The target was a two-component system response regulator from Pseudonocardiaceae, possibly a single domain of the protein. Its site combined a hydrophobic patch, loops with exposed backbone, and helices bearing several arginines.

Target sequence: MSHATGFGNTARLWPVEHREPAPLTVLLADPQPSVRHWVRAALEDAGGVFVVGEAATANGAIAETARHRPDVLVVDPQLGESVPIDVIGRIALVSPATKVLVLSSADDDTAVRSAIHAGARGYLVKGADAEQIVRGVRVVAAGEAIVGRAIAARFSALVRTAGPEPYPFPQLTARERQVLDRVAAGRSNAVIARDLGLAPKTISNRVSAVFAKLGVADRAQAIVLARDAGLGRGEFTGDREQFPYRRETGRT

The starting design was a minibinder of 63 residues in two helices: SSEIRELEELLEILERLLEIMSQQLERAKNSDDEEEKEEAMDDFEEIREAYQRLRRRIRRRRR

Here is the predicted structure of the unmutated complex.
């Protein structure tokens, strides 16, 4: 709500300050009172955030959002409902300016999928700590988007470990896989650093981390292990496809 | 088929995650926190690799 302001630029009689941002308003929608209490405490302890209401059900979340028109709705996407309700889509109709931050159970991939299709801006699990929740609210309120690492990891793992071509070393990160592919092809650290555009120390550290994760004592053992798993044939992870991110991979 | 539709739905999810993580990466690049920068890059690369792999899988299935 903006101020009703009169003209005022008498320096000593008026505050010289710029308008401080009004506190962000948040509605909490989760079926569990303990979750709502914990999230409220985290947000209010952080300052600059005010919880205007709570809801335990989908219909309650929709009604309270329409009433309060909060900056952010923090919502469990299922709200304990036995029949799926598109709460996020309904929020977009009753309060279009309200941004949605999903706070989901760790085991609810279906609800996260539905929330992504409905256009939520933020996605965290209920296991997130107070700092992560506060950051999520502030990022989403600013019109930006955020996803928690746990959620991103689950979806990437669905592709990497399932289907006909799983990567043989699931304990490795994508950047470690890039390194191992090249080690298996017989490339030196200097060549790998040049190929990946990284500092030699960064490559040395990653090679050491890869060897530790593979449980090998040296480079020769790593090469044997990787080649026995089918690596080192010149096909490198991450090389083939363009994504509309500013950096391009090689030609397909 | 039902299988192709499921893969295409997962591809849409990965596209959205890449959009989100591009913003996270840009926020991290403007940060003084080197660990935050490294984590954001790791996370982005994981999703990008998954997206590229799934896209190739869908292309092969359509042939």

All structures and binding outcomes described here were computed, not measured.

The first round tried R27->Q in the binder's first helix, and it scored level with the start. The arginine had rested against target V139, formed a salt bridge with E144 and hydrogen-bonded to the A145 backbone. Glutamine made only a hydrogen bond to E144, suggesting that the charge was dispensable. The start remained the running best.

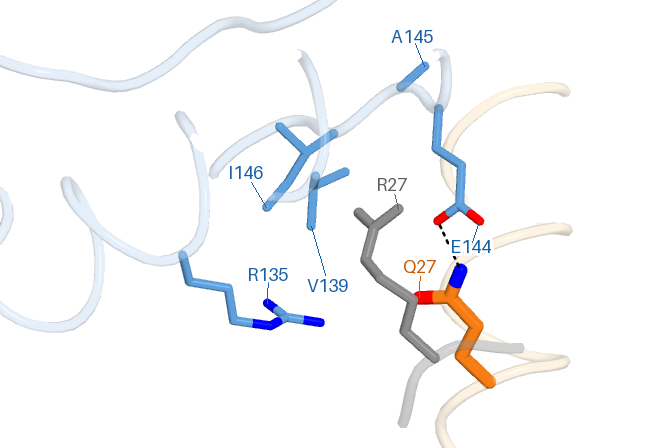
R27->Q near target V139, E144 and A145, with the old side chain in gray, the new one in orange and target residues in blue. The close-ups each come from a single predicted structure, whose polar contacts are dashed; some don't hold up in repeat predictions, and the text doesn't count them.

L14->A, also in the first helix, scored far below the start. Leucine had lain against target F155, and with alanine the binder could not be placed reliably. Trimming the side chain to a methyl group probably removed hydrophobic support for the interface or for the binder's own fold.

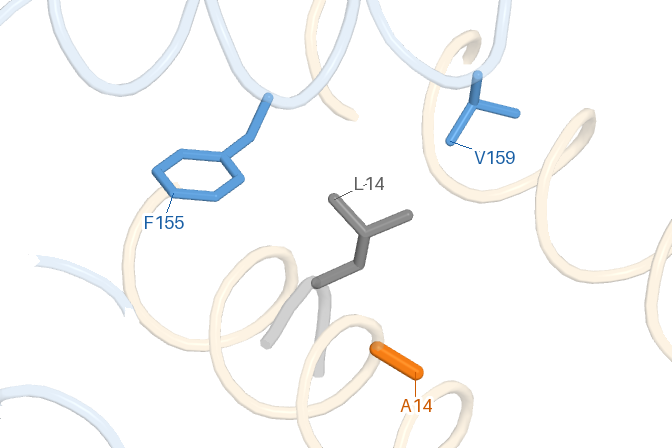
L14->A beside target F155 and V159, with the variant overlaid on the earlier pose.

R57->H, in the second helix, outperformed the start in silico. Arginine's hydrogen bonds to the backbone of target V159 and A162 gave way to histidine packing against G163 and P164. A compact ring may suit that loop better than a long, flexible chain. Binder E38 also gained contacts with target A199 and T202. This design became the running best.

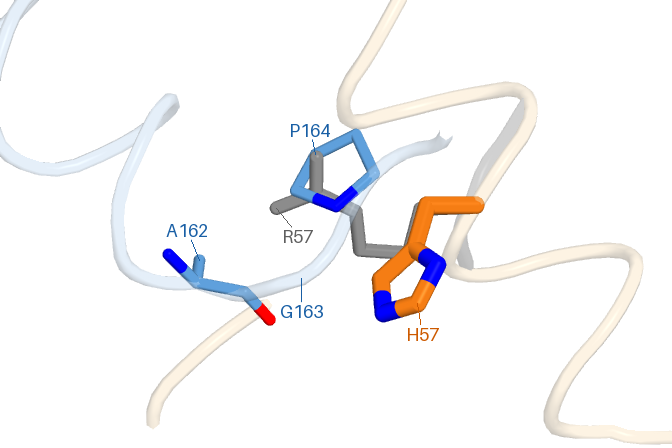
R57->H near target A162, G163 and P164, with the old binder overlaid on the new pose.

The second-helix edit E45->R was inferior by the score. Glutamate had leaned on target R175 and hydrogen-bonded to Q178, whereas arginine found no lasting partner. The binder moved, and its E38 lost hold of target A199 and T202. A positive charge beside target R175 was probably repelled.

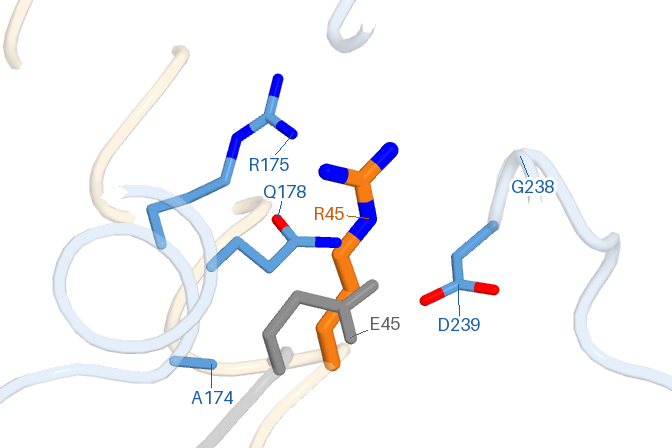
E45->R with target A174, R175 and Q178.

E12->M, in the first helix, left the score about where it was. Glutamate had only grazed target H117, and methionine made no consistent contact, so this position seemed peripheral. The edit was not kept.

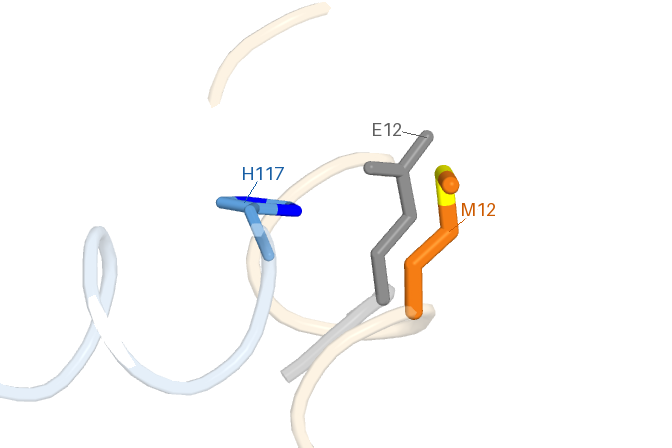
E12->M beside target H117.

The next round paired E46->S with E49->G in the second helix and underperformed the running best in silico. Serine hydrogen-bonded to target S156 in place of the A174 backbone. Glycine gave up a salt bridge with target R177 and packing against Y167 and A174, and the binder changed position. Those losses, or glycine's tendency to loosen helices, could explain the drop, but neither edit was tried alone.

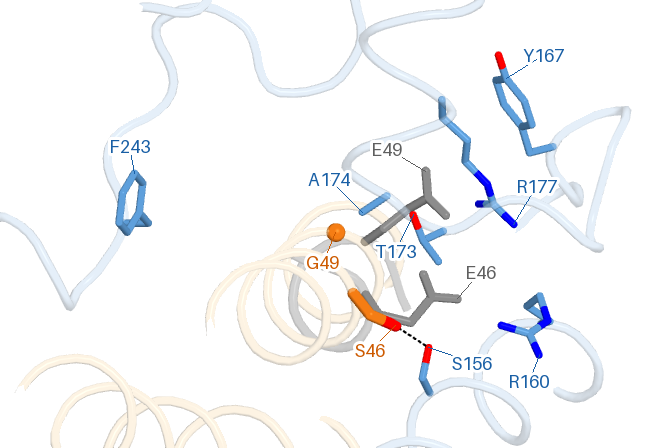
E46->S and E49->G among target S156, Y167, A174 and R177.

Together, M21->L in the first helix and E49->D in the second scored above the running best. Leucine kept methionine's contact with target V147 but not with A152. Aspartate, though shorter than glutamate, preserved the salt bridge with target R177 and the packing against Y167 and A174. Nearby, binder E46 and R53 gained hydrogen bonds to target S156 and the E165 backbone, respectively. The second helix may have seated better, although the credit could not be assigned to either edit. Both joined H57 in the running best.

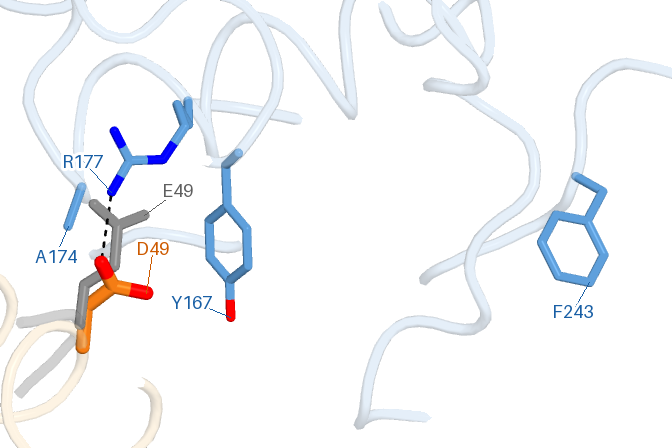
E49->D with target Y167, A174 and R177.

E46->D performed about as well in silico as that design. Aspartate retained the salt bridge with target R160 and the hydrogen bonds to S156 and the A174 backbone. It also touched target T173, while some contacts elsewhere lapsed. Either acid appeared to serve, and the binder kept E46.

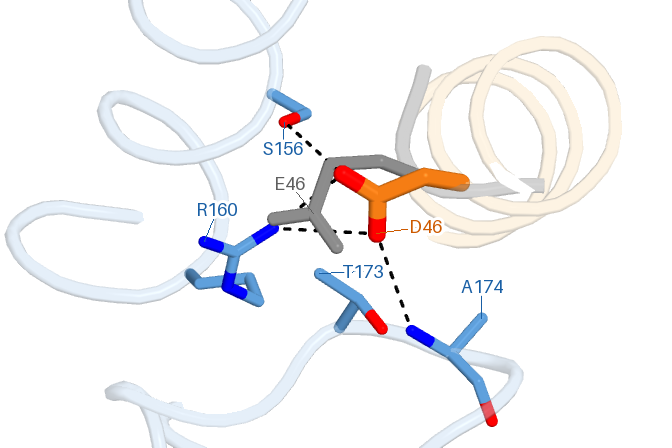
E46->D among target S156, R160, T173 and A174.

Q24->Y, in the first helix, was greatly inferior by the score. Glutamine had nestled against target I146 and V147 and hydrogen-bonded to the V147 backbone; tyrosine merely brushed R135. Binder Q23 and R27 also lost their hydrogen bonds to the backbone of target A145. Such bonds need precise geometry, which the bulky ring probably disturbed along the whole stretch.

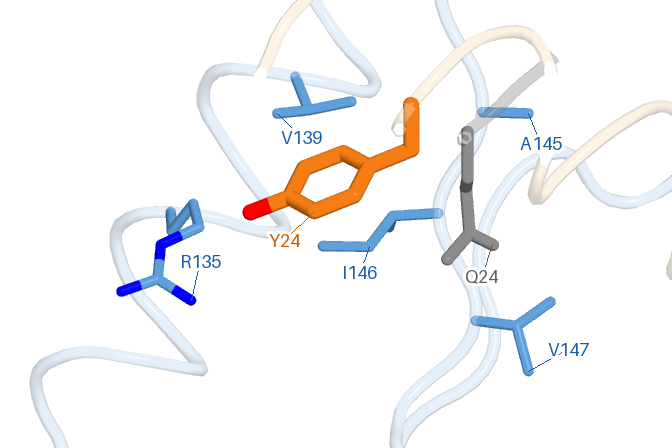
Q24->Y near target R135, A145, I146 and V147.

Combining D42->Q and D43->W in the second helix gave a design that scored below the running best. Binder D42 had formed salt bridges with target R175 and R206, and binder D43 with target R149. Glutamine only skimmed target T173, while tryptophan lay against R149, A152 and A153. The added packing apparently did not repay the lost charge pairing, though each edit's share was unknown.

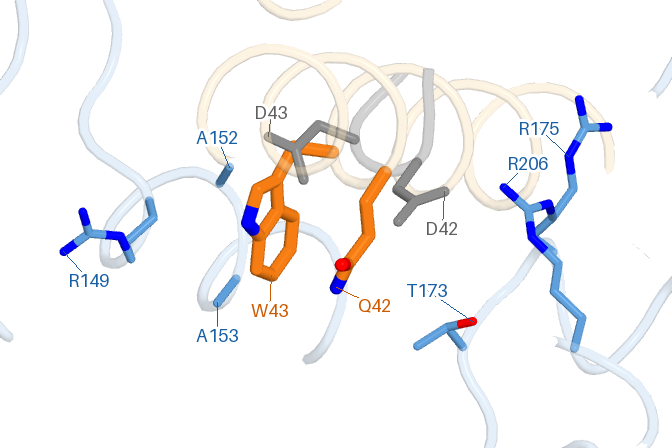
D42->Q and D43->W with target R149, A152, R175 and R206.

F44->Y with Q52->H, both in the second helix, made no real difference to the score. Neither aromatic residue at position 44 engaged the target consistently. Histidine reached target F243, where glutamine had lacked a partner, but binder R53 lost contact with target P164. Neither edit was carried forward.

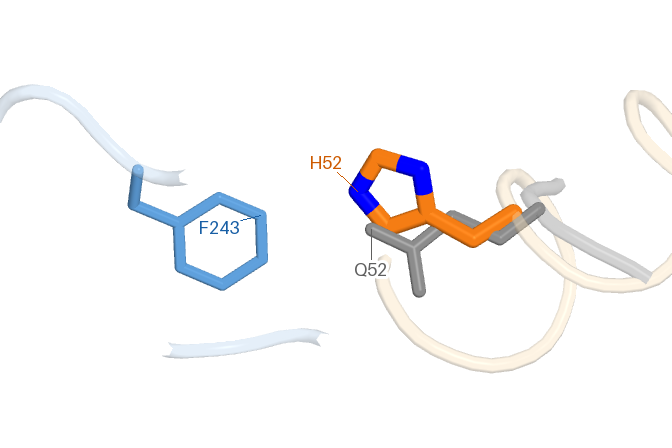
Q52->H beside target F243.

F44->Y alone also scored level with the running best and was set aside. The added hydroxyl found no lasting partner on the target, consistent with a position outside the working interface.

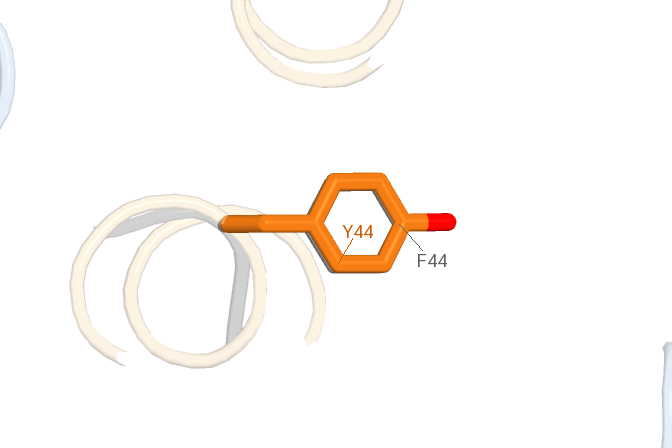
F44->Y, with no target residue near enough to be drawn.

E39->N, in the second helix, matched the running best in silico without replacing it. Asparagine stayed against target R149 and exchanged the salt bridge for a hydrogen bond. Binder D43 also paired with that arginine, which may be why a neutral polar residue sufficed.

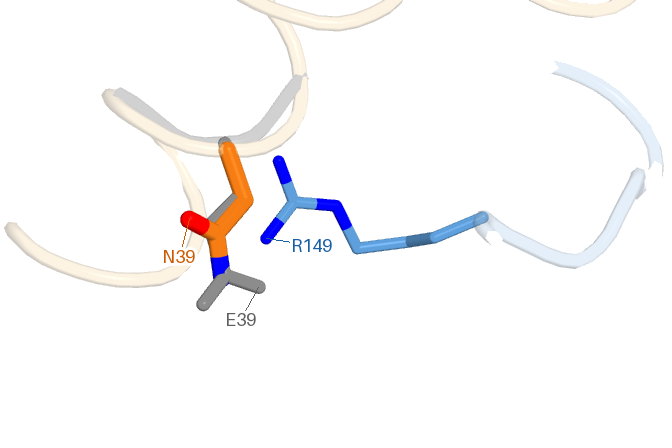
E39->N beside target R149.

A round with L14->F in the first helix and L54->N in the second underperformed by a wide margin in silico. Both leucines had touched target V159. Phenylalanine still did, but asparagine met P164 instead. The binder settled differently: its L10 lost target L158 and V159, its I13 lost target F155, and its R27 came near the like-charged target R135. Extra bulk, new polarity or both may have upset this hydrophobic cluster.

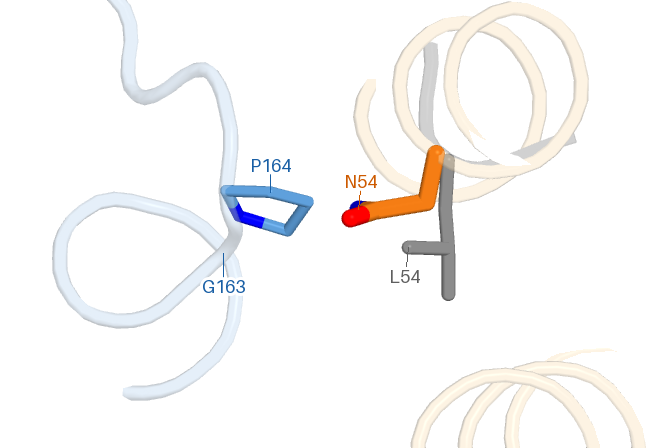
L54->N near target G163 and P164, with the old binder overlaid on the new pose.

Q23->E in the first helix, combined with the reversal H57->R, proved inferior by the score. Glutamate kept the hydrogen bond to the target A145 backbone and added a salt bridge with R121. Arginine left target G163 and P164 for E165 and the V159 backbone. The binder moved, and its L17 and Q24 lost their packing against target V147. The result agreed with the earlier preference for histidine, although the effect of Q23->E was not isolated.

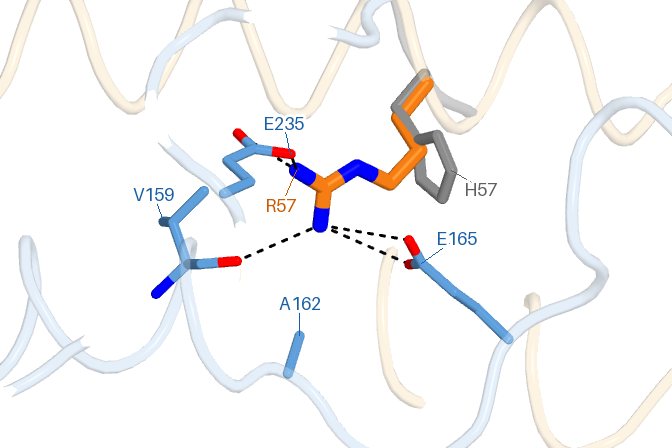
H57->R near target V159, A162 and E165, with the old binder overlaid on the new pose.

The best design overall carried M21->L, E49->D and R57->H. It scored above the start, and its interface was predicted with confidence.

Final sequence: SSEIRELEELLEILERLLEILSQQLERAKNSDDEEEKEEAMDDFEEIRDAYQRLRRHIRRRRR

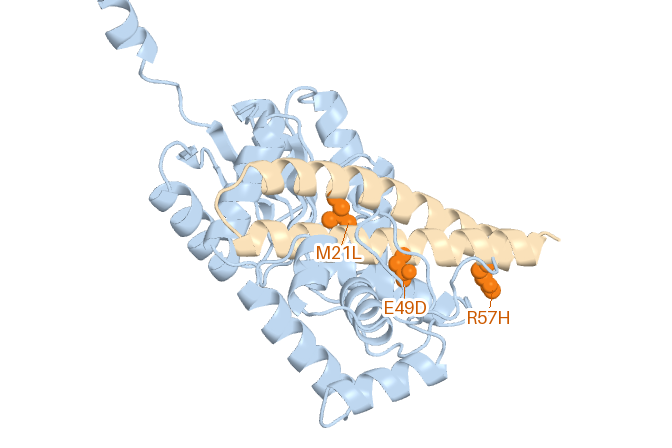
The final complex, with the target in pale blue, the binder in pale orange and the side chains changed from the start as orange spheres.

For this target, the predictions favored a binder with a hydrophobic face: L10, I13, L14, L17, I20, L21 and L54 together covered the surface around target V147, F155 and V159. Beside that face, binder Q23, Q24 and R27 supplied slender polar side chains that bonded to the backbone of target A145 and V147. On the second helix, the predictions favored acids at binder positions 38, 42, 43, 45, 46 and 49, facing target R149, R160, R175, R177 and R206, and histidine over arginine at position 57, against target G163 and P164. Binder positions 12, 27, 39, 44 and 52 tolerated the substitutions tried.

The edits to avoid, by these predictions, were shrinking binder L14 to alanine, putting a bulky ring at position 24 and placing a positive charge at position 45. Paired edits also argued, less directly, against stripping acids from positions 42 and 43 or 46 and 49, and against making the leucine pair at 14 and 54 bulkier on one side and polar on the other.